Designing a minibinder against an Amycolatopsis transcriptional regulator

The target is a helix-turn-helix transcriptional regulator from Amycolatopsis, or possibly one domain of it. Its binding site spans a helical surface of mixed polar and nonpolar character and neighbouring arginine-rich strands joined by a short loop.

Target sequence: MSRRITWADAACPIARAADVLGEPWTLLILRDATAGTTRFEDFRSQLGIADNVLTTRLAKLVDRGLLTRLPYRDGGRTRHEYRLTQAGLDALPVLHALGTWGHTHTSSDAGPTTLVHSRCGQPTRPGPKCDSCGKPLAATDLAWRGSWLGEDDVPLAEPVG

Starting sequence of the 80-residue binder: NERERREDELYEQLVEILGEPTANVVFDYMDNIRDRREKEGGEFTPEEREQAIEIFLENFPEFKDDFPEEAREIVRELLQ

All structures and outcomes here are computed predictions, with no binding measurements behind them. Each mutant is built on and compared with the parent sequence, meaning the best design so far. Target residues are labelled as such, and all others belong to the binder.

Asn32Lys, in the binder's second helix, is predicted to be very damaging. The asparagine rests against target Phe40, whereas the mutant cannot be placed reliably on the target. A longer, positive side chain may fit poorly so close to target Arg79.

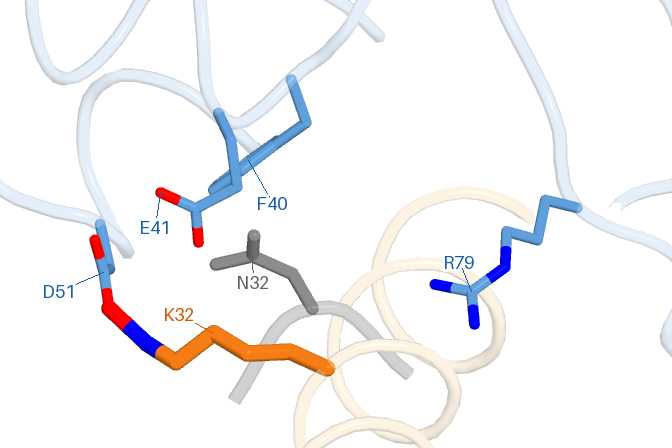
Asn32Lys near target Phe40 and Arg79, with the old side chain gray, the new one orange and target residues blue. Each close-up shows one of several predicted models, with close polar atoms joined by dashes; only those that persist from model to model count as bonds in the text.

Asp28Phe, in the same helix, scores far below the parent sequence. Aspartate forms a salt bridge with target Arg69 and a hydrogen bond with target Tyr82. Phenylalanine touches both and reaches target Leu58, Ala59 and Val62, but the binder shifts and Asn24 loses its hydrogen bond to target Arg69. The added nonpolar contact apparently cannot replace this polar network.

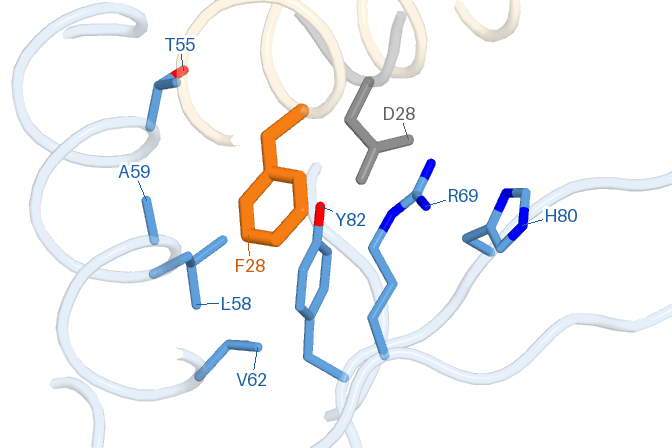
Asp28Phe among target Leu58, Ala59, Val62, Arg69 and Tyr82.

Pro21Tyr, Val25Ile and Phe63Tyr together are predicted to strengthen binding. On the second helix, Pro21 has no stable contact, while Tyr21 lies against target Ala59 and Asp63. Ile25 keeps valine's contact with target Thr55 and extends to target Ala59. Loop position 63 stays off the interface. Fuller coverage of the target helix is a plausible explanation, although no single mutation can be credited. All three enter the parent sequence.

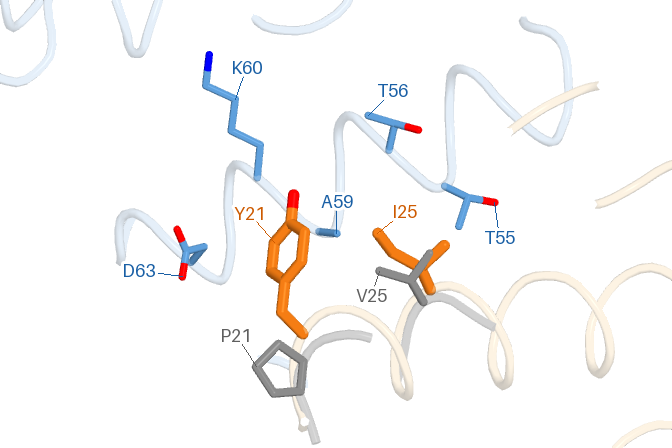
Val25Ile and Pro21Tyr beside target Thr55, Ala59 and Asp63.

The combination of Glu4Gln, Glu38Arg and Asn59Asp is predicted to be tolerated, with no clear gain. In the first helix, Gln4 retains contact with target Arg73 and a backbone hydrogen bond to target Gly76. Position 38 trades a salt bridge with target Arg77 for one with target Asp74, but now brings a positive charge near target Arg79. Position 59, in the third helix, still touches target Asn52. These exchanges may roughly balance, and none is kept.

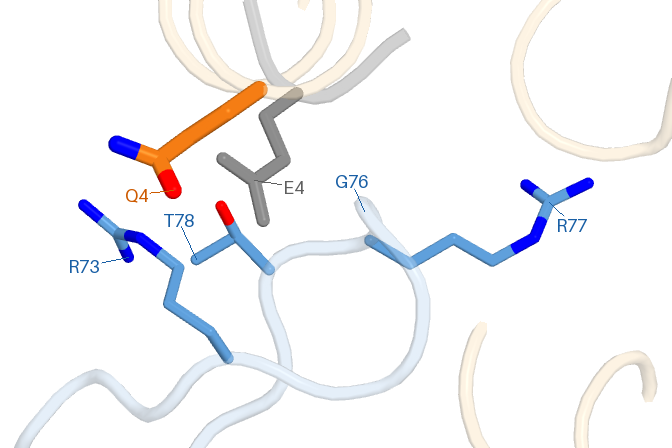
Glu4Gln with target Arg73, Gly76, Arg77 and Thr78.

Tyr21Glu, Asn32Val and Lys39Glu are expected to reduce affinity sharply. Glu21 gives up tyrosine's packing and sits near the similarly charged target Asp63. Val32 still touches target Phe40 but cannot make asparagine's hydrogen bond to target Arg79, and Glu39 loses lysine's salt bridge with target Glu41. Any of these could contribute.

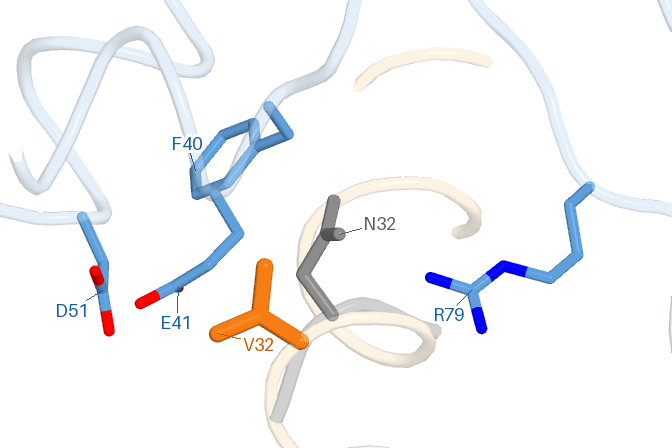
Asn32Val with target Phe40, Glu41, Asp51 and Arg79.

A mutant with Glu4Trp, Asp31Trp and Pro61Phe scores about level with the parent sequence. Trp4 lies against target Gly76 and Arg77, where glutamate meets target Arg73 and Gly76. Trp31 gives up a salt bridge with target Arg79 but packs against that residue and target Arg77, while loop position 61 has no lasting contact either way. New packing may offset the lost polar bonds, which include the one from Asn32 to target Arg79. The parent sequence stays unchanged.

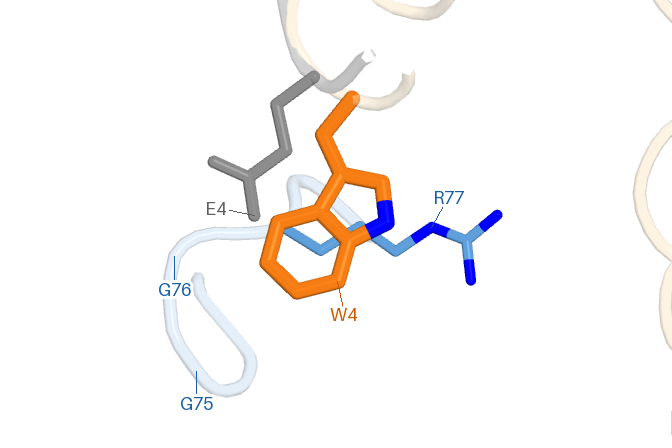
Glu4Trp near target Gly75, Gly76 and Arg77, with the old binder overlaid on the new pose.

Tyr21Ala, Asn24Phe and Asn32Ser are predicted to be very harmful as a set. No dependable bound structure emerges, so only the old contacts offer clues. Alanine lacks the ring that covers target Ala59 and Asp63, phenylalanine cannot reproduce the hydrogen bond to target Arg69, and serine may be too short to engage target Phe40 and Arg79.

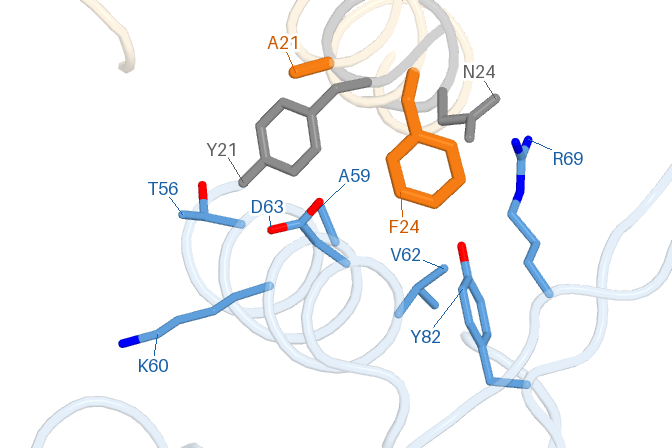
Asn24Phe and Tyr21Ala with target Ala59, Asp63, Arg69 and Tyr82.

Phe27Tyr, in the second helix, is predicted to be advantageous. The ring remains against target His80, and the added hydroxyl forms a hydrogen bond with the backbone of target Thr78. Glu7 also gains a bond to that backbone, while Glu4 loses its backbone bond to target Gly76. The benefit probably comes from satisfying an exposed backbone group without sacrificing packing. Tyr27 is carried forward.

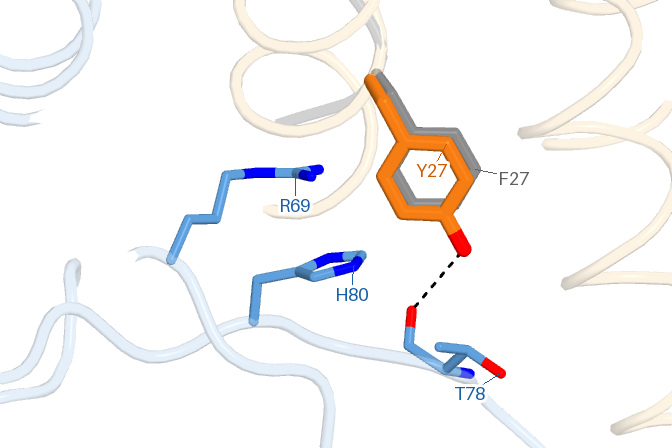
Phe27Tyr beside target Arg69, Thr78 and His80.

Ile25Thr is predicted to weaken binding greatly. Threonine still meets target Thr55 but no longer reaches target Ala59, and farther away Glu7 loses its bonds to target Arg77 and Thr78. A smaller, more polar side chain seems poorly suited to the methyl groups on this part of the target helix.

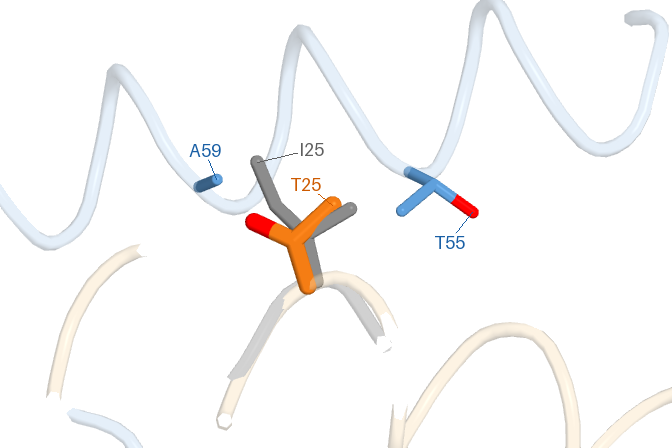
Ile25Thr opposite target Thr55 and Ala59.

With Met30Trp, Arg36Lys and Asn59Gly, the binder scores far below the parent sequence. Position 30 has no persistent target contact in either form, and Lys36 preserves arginine's salt bridge with target Asp51. Gly59 replaces packing against target Asn52 with a backbone hydrogen bond, and Tyr29 loses contact with that residue. These modest changes do not readily explain so large a drop; a bulky tryptophan or a helical glycine might disturb the binder's fold.

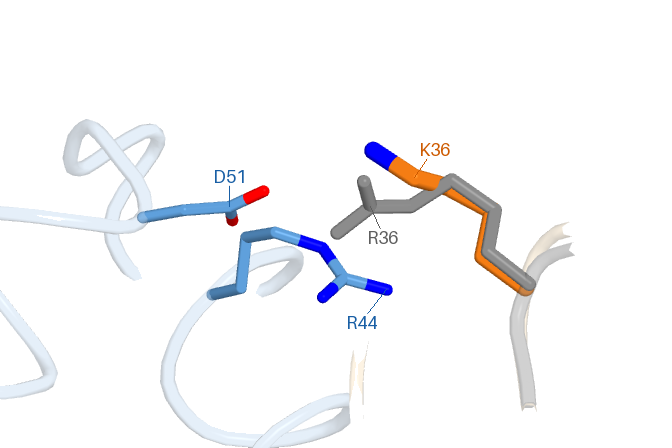
Arg36Lys near target Arg44 and Asp51.

Glu4Arg, Glu7Arg and Asp31Glu are together predicted to be severely damaging. The original acids form salt bridges with target Arg73, Arg77 and Arg79, respectively, and the mutant finds no convincing binding arrangement. Repulsion between the new arginines and these positive strands is a likely cause, though the longer side chain at 31 may contribute.

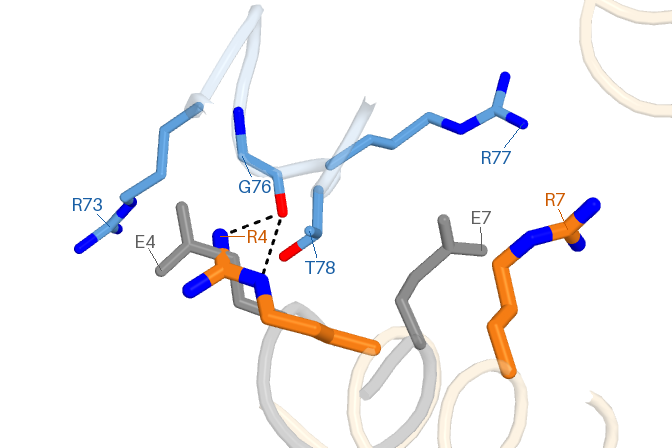
Glu4Arg and Glu7Arg with target Arg73, Gly76, Arg77 and Thr78.

Combining Ile25Met, Tyr27Phe and Tyr29Phe is expected to reduce affinity substantially. Packing partners are preserved: target Thr55 and Ala59 for Met25, target His80 for Phe27, and target Asp51 and Asn52 for Phe29. However, positions 27 and 7 both lose their hydrogen bonds to the backbone of target Thr78. This agrees with the earlier benefit of Tyr27, although the other mutations may share the blame.

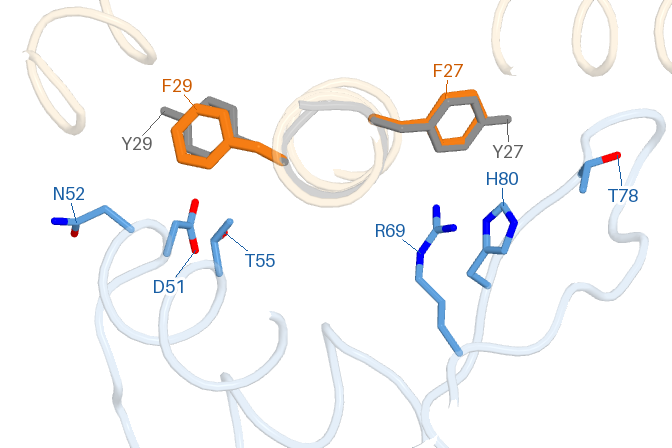
Tyr29Phe and Tyr27Phe with target Asp51, Asn52, Thr78 and His80.

A mutant carrying Glu7Asp, Thr22Ser and Glu40Lys scores above the parent sequence. Asp7 keeps the salt bridge with target Arg77 and the hydrogen bond to the backbone of target Thr78, and now also packs against that threonine. Glu4 gains contacts with both residues. Positions 22 and 40 make no stable target contact before or after. The shorter acid may seat the first helix more snugly, but its effect is not isolated. All three mutations are kept.

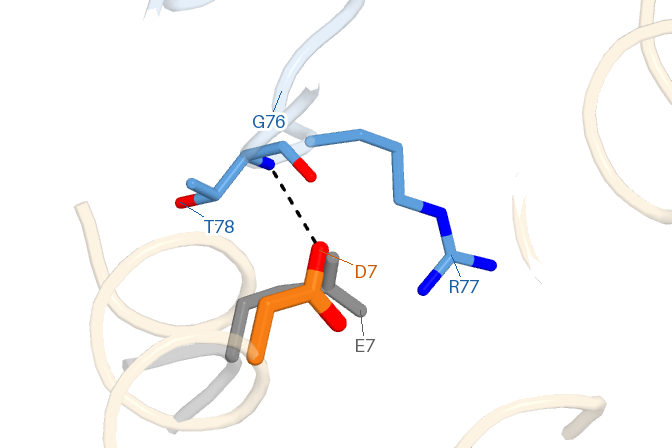
Glu7Asp beside target Gly76, Arg77 and Thr78.

Glu4Arg, Asn24Asp and Tyr27Phe are predicted to weaken binding drastically. The modelled complex is too uncertain to assign contacts. Arg4 would bring positive charge toward target Arg73 and Arg77, Asp24 alters a hydrogen-bonding partner of target Arg69, and Phe27 lacks the hydroxyl that reaches target Thr78. Their effects cannot be separated.

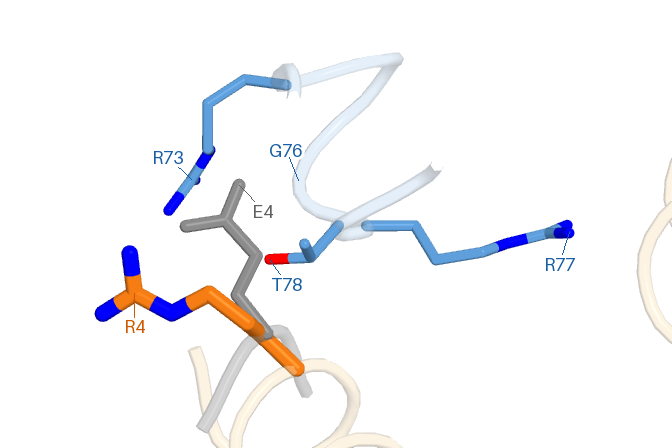
Glu4Arg near target Arg73, Gly76, Arg77 and Thr78.

Gln13Glu, Arg34Phe and Lys64Ala are predicted to be harmless but no improvement. Positions 13 and 64 remain off the interface. Phe34 keeps arginine's contact with target Arg77 without the like charge, and Asp31 gains a salt bridge to that residue as Asp7 loses one. Gains and losses may cancel, and the mutations are not retained.

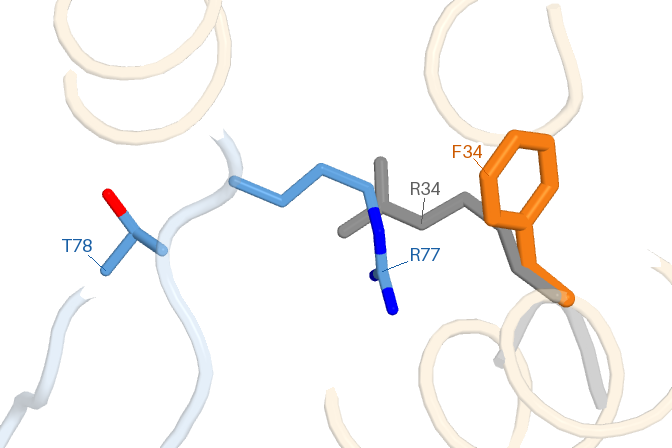
Arg34Phe with target Arg77 and Thr78.

Asp28Tyr, Asp31Ser and Asn32Asp score far below the parent sequence. The mutant has no reliably modelled position on the target. It removes the acids that pair with target Arg69 and Arg79 and puts a charge where asparagine meets target Phe40, all plausible costs.

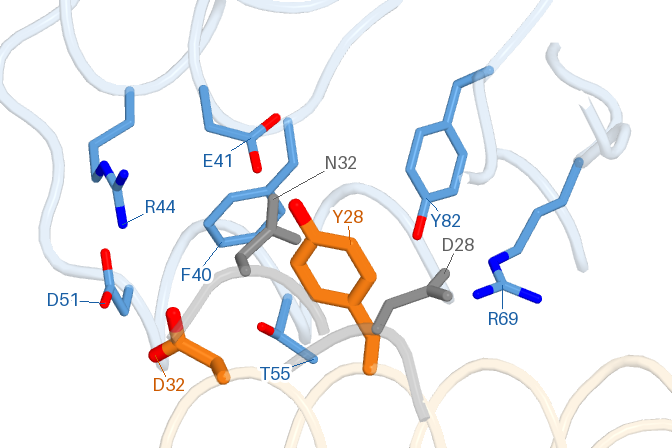
Asp28Tyr and Asn32Asp among target Phe40, Asp51, Arg69 and Tyr82.

The best design overall carries Glu7Asp, Pro21Tyr, Thr22Ser, Val25Ile, Phe27Tyr, Glu40Lys and Phe63Tyr. It scores far above the starting binder, and its interface is predicted with confidence.

Final sequence: NERERRDDELYEQLVEILGEYSANIVYDYMDNIRDRREKKGGEFTPEEREQAIEIFLENFPEYKDDFPEEAREIVRELLQ

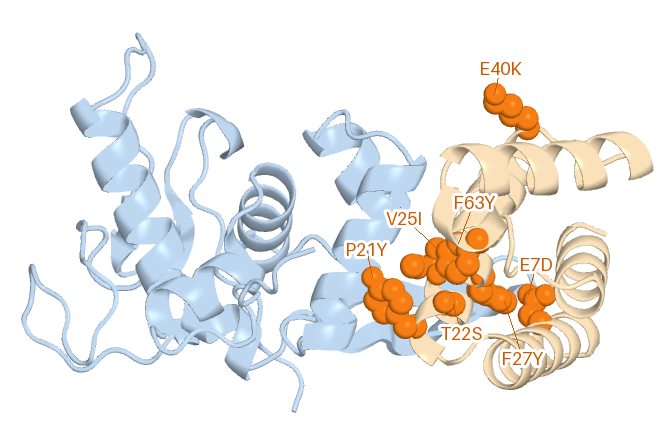
The final complex, with the target pale blue, the binder pale orange and side chains that differ from the start as orange spheres.

For this target, the predictions favor a binder whose second helix carries most of the interface. Tyrosine at 21 and isoleucine at 25 cover the helical surface around target Ala59, while tyrosine at 27 both packs against target His80 and bonds to the backbone of target Thr78. Asn24 and Asp28 engage target Arg69, and Asn32 sits by target Phe40 and Arg79. Every mutant altering one of these polar residues scores much lower, although only 28 and 32 are tested alone. Acids at 7, 8, 31 and 35 complement the target's arginine-rich strands, with aspartate at 7 supported only as part of a group.

Positions 4, 31 and 34 appear able to accept aromatic side chains in the combinations tried, without gain. The predictions argue against threonine at 25, an aromatic ring at 28, lysine at 32 and loss of the hydroxyl at 27. Less directly, they also disfavor arginine at 4 or 7, facing the target's own arginines.